Client: The target is the delta subunit of ATP synthase from the Bacteroidota/Chlorobiota group, and the site is a surface formed by its helices.

Target sequence: MINKKVARRYTLALHAISEERTVTDLVKSDVSLFKKAIEDSRELKTFLHSPVINARKKKAVLEQLFGDKVNELTLKFILILADKGRESYLYDISVDFLNLVNEKRGIVTANIRTAIELTESEKKNLESKLKEYTGKQINAHFTIDKSIKGGFVAQVHDTIIDASIKRQLEMLYEHFKQGSFTNN

Starting 69-residue minibinder: DRERERARERRRLERAHRLLDIYADRADVELELDENPGADDEIRRELFRRLEALYQAEIEVYREAAADD

In silico complex, binder last:
Amino acid sequence: MINKKVARRYTLALHAISEERTVTDLVKSDVSLFKKAIEDSRELKTFLHSPVINARKKKAVLEQLFGDKVNELTLKFILILADKGRESYLYDISVDFLNLVNEKRGIVTANIRTAIELTESEKKNLESKLKEYTGKQINAHFTIDKSIKGGFVAQVHDTIIDASIKRQLEMLYEHFKQGSFTNN
Amino acid sequence: DRERERARERRRLERAHRLLDIYADRADVELELDENPGADDEIRRELFRRLEALYQAEIEVYREAAADD
């Protein structure tokens, strides 16, 4: 769809500058505000799609509505959209930006098998360690598997993270196997 | 001092705004290329020349940033 192509290219532009200036979380909050404001206000939606309001007037209204509510970089971005006649894509850009950030940061389901049922504290500690290891947010599902001799086995996508005794031995063997048998 | 640091931050923000303008213009050129894959060669050459100019403008922003450090 043509709207998705336009939105995606502006999304990439906003994301690139956001990462360069290390303000992606601030911009994420700002685009969430735009998304909700447009969802909740027919008047704003109509305003953004109006062909009769010139760019100067649109910029003044956008600055009045959002100038004190969003980061200066985000404000500049929406003013650029108005200058280019692309402000009607603001909703699509906001949704796409939020999806892009989630994709880059990964929210993944982890299927965690343990030999015994974990306490809530143990579950939270394990989720934190998986988050640290993967660099991704973890949505964990716990299952008891008595064949595990201690620790846990976690599957994140097609990657298996195994802290059981068996897994620890396999990691050691794989490390030496690659160092000993791989010649390039 | 604080006044010198405020001036540096203003220049950093101004460079960020220039980059955003450049990225937005590049988005438009790339969309036009995507929408006209069978356009005649002269139109496509003009779009590529515009794109090259935008990359040169981006490089200049980075050169200014490096000199400001």

How does the binder sit?

Consultant: Its first helix lies across nonpolar target residues such as I17, F77 and I80, bordered by charged ones such as R9, E72, K76 and K84. Every structure and effect here is computed, with no binding measurements behind it. Each mutant is compared with the incumbent, the best design so far.

Client: Binder A24 touches target Y10 and K84. Does A24→N make the association less stable?

Consultant: Yes, it is predicted to be less stable. No reliable pose emerges; asparagine may be too large or polar for this spot.

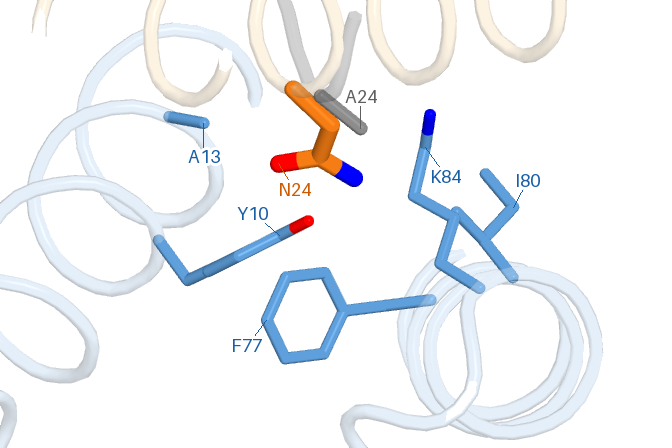
A24→N overlaid on the earlier pose near target Y10 and K84, with the old side chain gray, the new orange and target residues blue. In every panel, a dashed line is a polar contact in that particular model; the text goes by what most predictions agree on, which may be fewer bonds.

Client: Binder R15 has no steady contact, while E30 forms a salt bridge with target R9. Is the target held less tightly after R15→M and E30→L?

Consultant: No, about equally tightly in the model. M15 stays off the target and L30 rests against R9, so nonpolar contact may offset the lost charge pairing. Binder D28 also loses target R86, and binder E35 loses target I2.

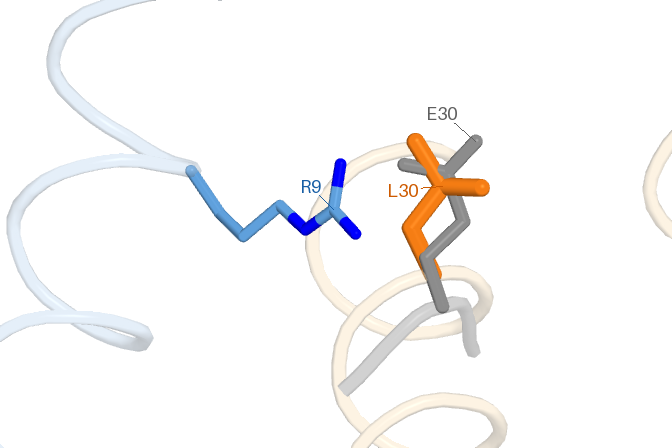
E30→L beside target R9.

Client: Binder D21 pairs with target K76. Is D21→G affinity-enhancing, affinity-reducing or neutral?

Consultant: Neutral, by prediction, though the pose is uncertain. That tentatively suggests this salt bridge contributes little.

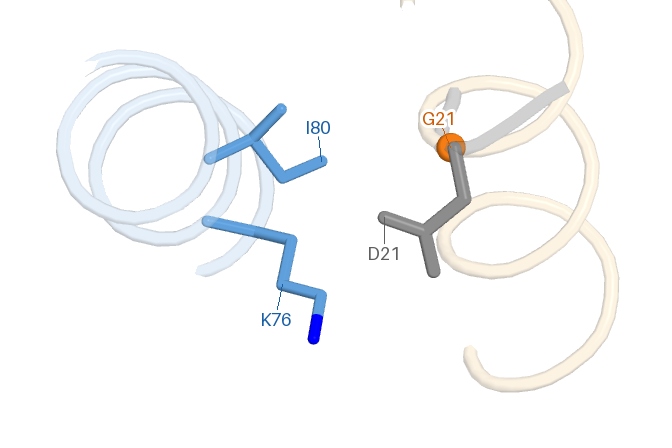
D21→G near target K76 and I80.

Client: Binder D25 pairs with target K84. How do you rate D25→L?

Consultant: Most likely harmful to predicted binding. The pose is unresolved, but leucine cannot balance the lysine's charge, which may explain the loss.

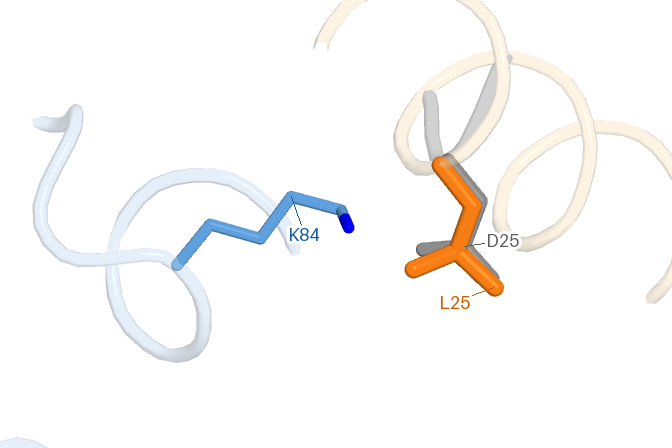
D25→L overlaid on the earlier pose beside target K84.

Client: Binder Y23 covers target A13, A16 and I17; D28 bonds to Y10, K84 and R86; E30 pairs with R9; L31 touches V6. Is a mutant with Y23→V, D28→E, E30→Q and L31→D worse than the incumbent?

Consultant: Yes, it is predicted to bind worse, with no dependable pose. Lost nonpolar coverage is plausible, but no substitution can be singled out.

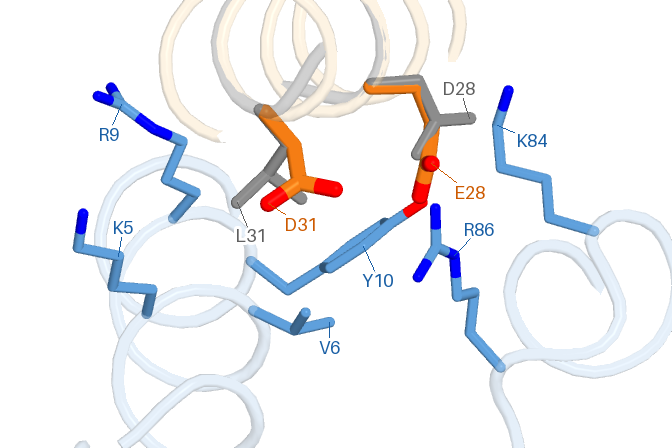
D28→E and L31→D overlaid on the earlier pose near target V6, Y10, K84 and R86.

Client: Back to binder E30, the partner of target R9. Does E30→Y do anything to binding?

Consultant: Yes, it strengthens predicted binding and becomes the incumbent. Y30 lies against R9, and its ring probably suits arginine's flat, charged group better than leucine does. Binder L31 gains target Y10 and binder D34 gains K5, while the contacts with R86 and I2 go.

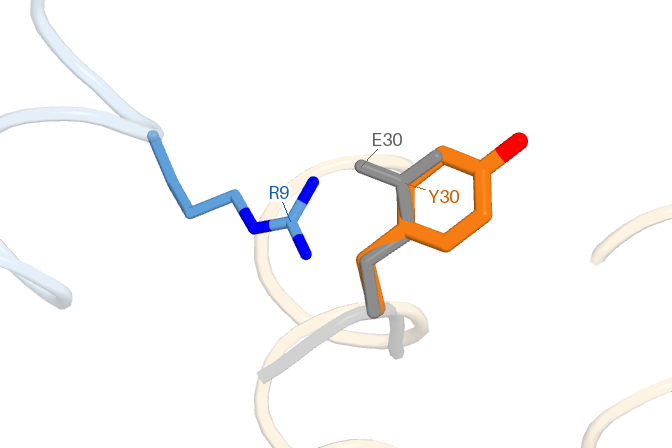
E30→Y beside target R9.

Client: Binder L13 touches target E72, L19 touches I17, L20 nestles among I17, K76, F77 and I80, and D21 pairs with K76. Do L13→N, L19→V, L20→V and D21→E destabilize the association?

Consultant: Yes, the modelled association is less stable, and its geometry unclear. Shortening the central L20 could leave a cavity, although the other substitutions may contribute.

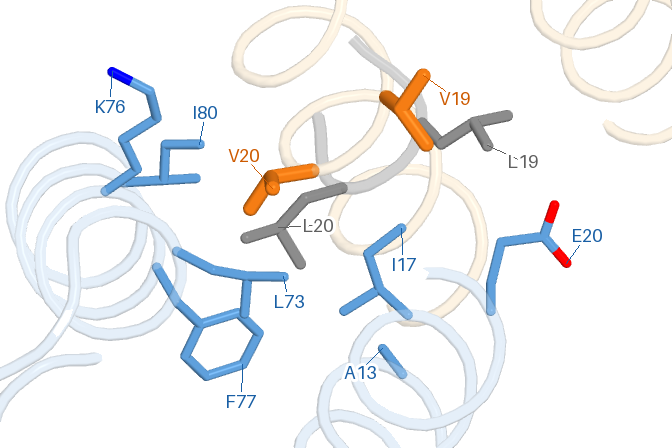
L19→V and L20→V near target I17, K76, F77 and I80.

Client: Binder Y23 covers target A13, A16 and I17. Is the target bound less tightly after Y23→E?

Consultant: Yes, less tightly, the predictions say. No convincing pose appears. A carboxylate probably fits poorly on this nonpolar patch, with target E20 nearby.

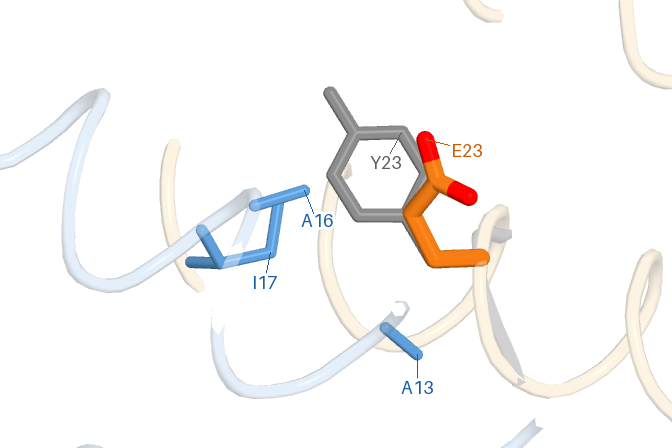
Y23→E near target A13, A16 and I17.

Client: Binder D21 still pairs with target K76. How would you classify D21→Q?

Consultant: Affinity-enhancing in the model, so it is carried forward. Q21 gives up the salt bridge and leans on target I80, while binder A24 loses K84. A longer, uncharged side chain apparently offers useful packing that glycine cannot.

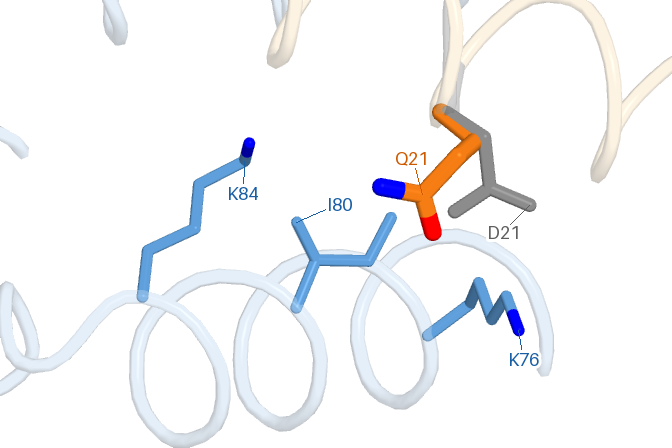
D21→Q near target K76, I80 and K84.

Client: Binder H17 touches target K76, and Y23 covers A13, A16 and I17. Rate H17→R with Y23→V.

Consultant: Very harmful to predicted binding, with no trustworthy pose. Arginine might repel K76 and valine might fall short of the patch; their effects cannot be separated.

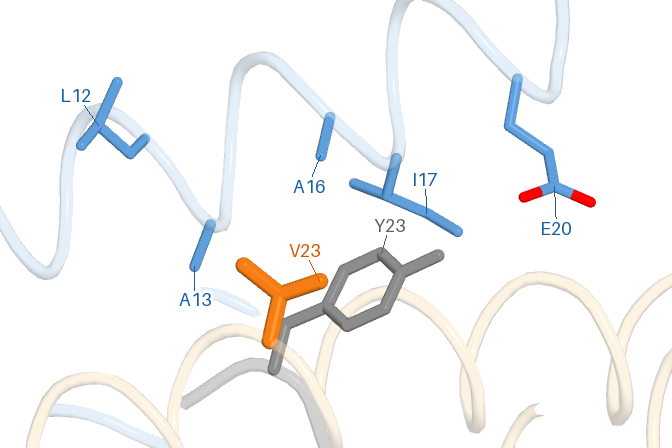
Y23→V overlaid on the earlier pose near target A13, A16 and I17.

Client: Binder L19 touches target I17, and L31 touches V6, R9 and Y10. Is L19→F with L31→M worse than the incumbent?

Consultant: Yes, predicted binding is far worse and the pose unreliable. Both replacements are nonpolar, so shape may matter at one or both positions.

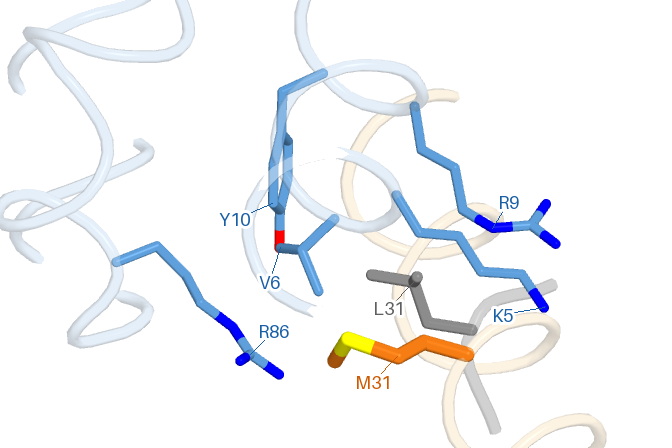
L31→M near target V6, R9 and Y10.

Client: Binder R12 only grazes target R21, and H17 touches K76. Do R12→S and H17→F affect binding at all?

Consultant: Yes, they are predicted to strengthen it, and both stay. S12 hydrogen-bonds to R21, including through backbone, and F17 spreads across target E72, L73 and K76. Removing a like charge and adding nonpolar surface could each help.

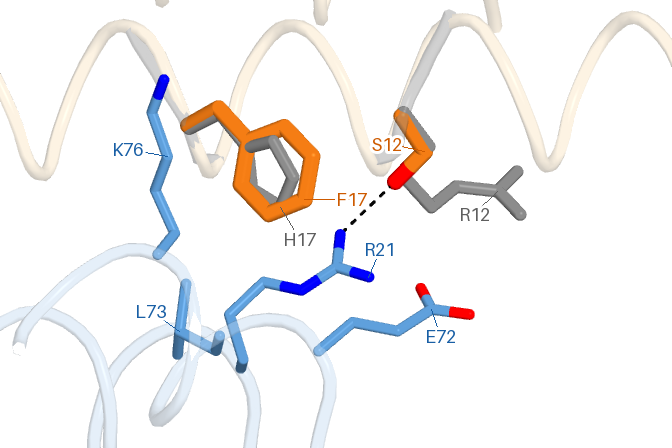
R12→S and H17→F near target R21, E72, L73 and K76.

Client: Binder A16 touches target R21. Does A16→M make the association less stable?

Consultant: Yes, computed stability falls. M16 reaches target I17, R21 and L73, but binder S12 loses its backbone bond to R21 and F17 loses L73. With these neighbors, the added bulk may displace more than it contributes.

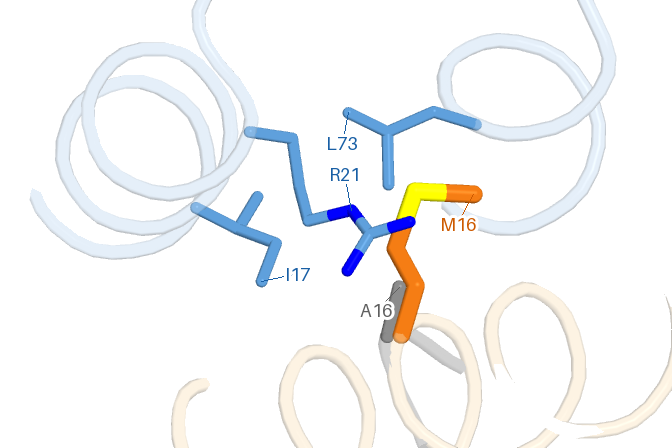
A16→M near target I17, R21 and L73.

Client: Binder Y23 covers target A13, A16 and I17 and now hydrogen-bonds to E20; E42, in the second helix, has no steady contact. Is the target held less tightly after Y23→K and E42→P?

Consultant: No, more tightly in the model, giving a new incumbent. K23 keeps the nonpolar patch but loses the E20 contact, and target Y10 trades binder L31 for A24. Lysine's long hydrocarbon stem may cover the patch without glutamate's negative charge. P42 stays off the target, yet could share the credit.

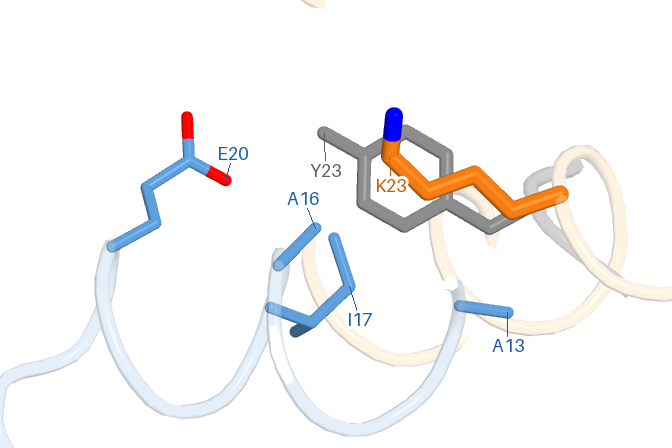
Y23→K near target A13, A16, I17 and E20.

Client: Binder L13 touches target E72; F17 touches E72, L73 and K76; Q21 touches I80; D28 bonds to Y10 and K84. Classify the mutant with L13→Y, F17→R, Q21→V and D28→V.

Consultant: Strongly affinity-reducing, by prediction, with no credible pose. Valine cannot make D28's polar bonds, and arginine again faces K76, but the cause remains unassigned.

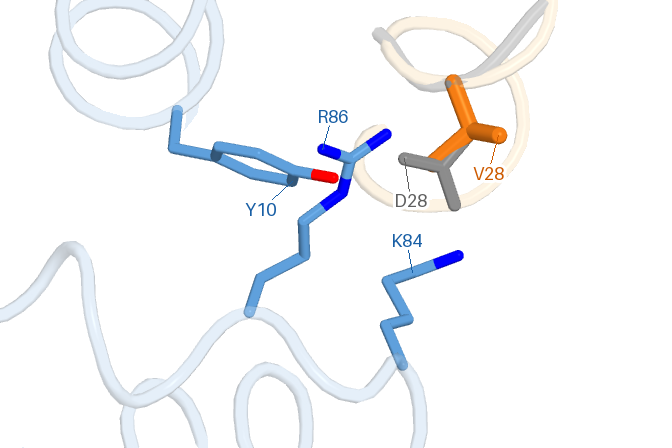
D28→V overlaid on the earlier pose near target Y10, K84 and R86.

Client: Binder L13 touches target E72 and A16 touches R21, while R26 and Y55 have no steady contact. Rate L13→R, A16→M, R26→M and Y55→R together.

Consultant: Most likely beneficial to predicted binding, and all are kept. R13 forms a salt bridge with E72, M16 meets target R21, E72 and L73, and M26 and R55 stay off the target. Binder L31 regains Y10 from A24, and F17 loses L73. Since A16→M alone was unfavorable, its new company probably matters, perhaps the salt bridge most.

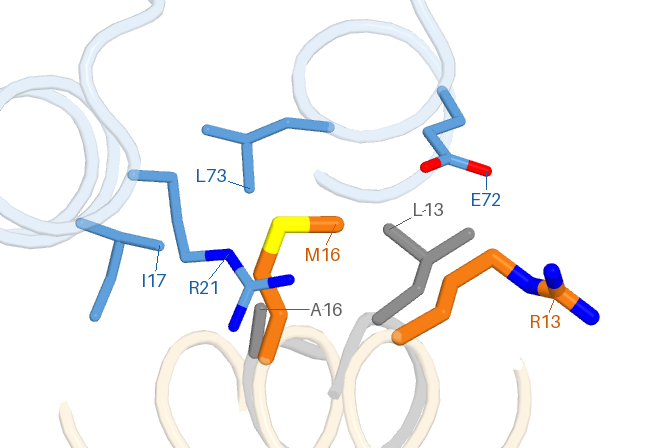
L13→R and A16→M near target R21, E72 and L73.

Client: Binder D34 just brushes target R9, and E35 has no steady contact. Is D34→E with E35→A worse than the incumbent?

Consultant: No, predicted binding is comparable, so the incumbent stays. E34 reaches R9 to form a salt bridge, and A35 stays clear. Water may compete with such a peripheral charge pair, leaving little gain.

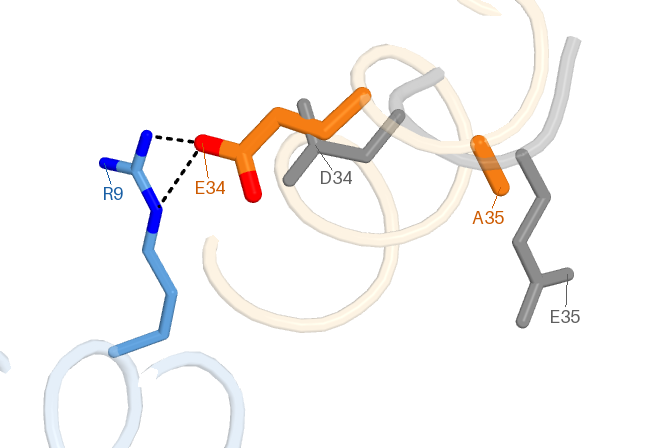
D34→E and E35→A near target R9.

Client: Which design is best overall?

Consultant: The one carrying R12→S, L13→R, A16→M, H17→F, D21→Q, Y23→K, R26→M, E30→Y, E42→P and Y55→R. It is predicted to bind far better than the start, with a confidently modelled interface.

Final sequence: DRERERARERRSRERMFRLLQIKADMADVYLELDENPGADDPIRRELFRRLEALRQAEIEVYREAAADD

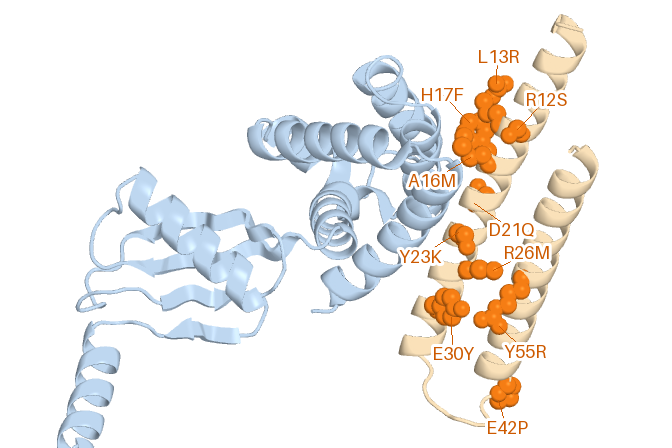
The final complex, with the target pale blue, the binder pale orange and side chains that differ from the start as orange spheres.

Client: What does this target want from a binder?

Consultant: The predictions favor a helix with L20 amid target I17, L73, K76, F77 and I80, and L31 against V6 and Y10. Single substitutions support an aromatic ring at binder 30 against target R9, glutamine at 21 against I80, a small residue at 24, and aspartate at 25 for K84.

With less certainty about individual contributions, they favor binder S12 for target R21, R13 for E72, F17 over E72 and K76, and a long side chain such as K23 across A13, A16 and I17. Binder D28 retains its bonds to target Y10 and K84, and Y62 its bond to E20.

They disfavor binder N24, L25, E23, and M16 introduced alone. V23, R17 and replacements of L19, L20, D28 or L31 appear only in losing combinations, so treat those with caution. Extra contacts or salt bridges do not by themselves guarantee better predicted binding.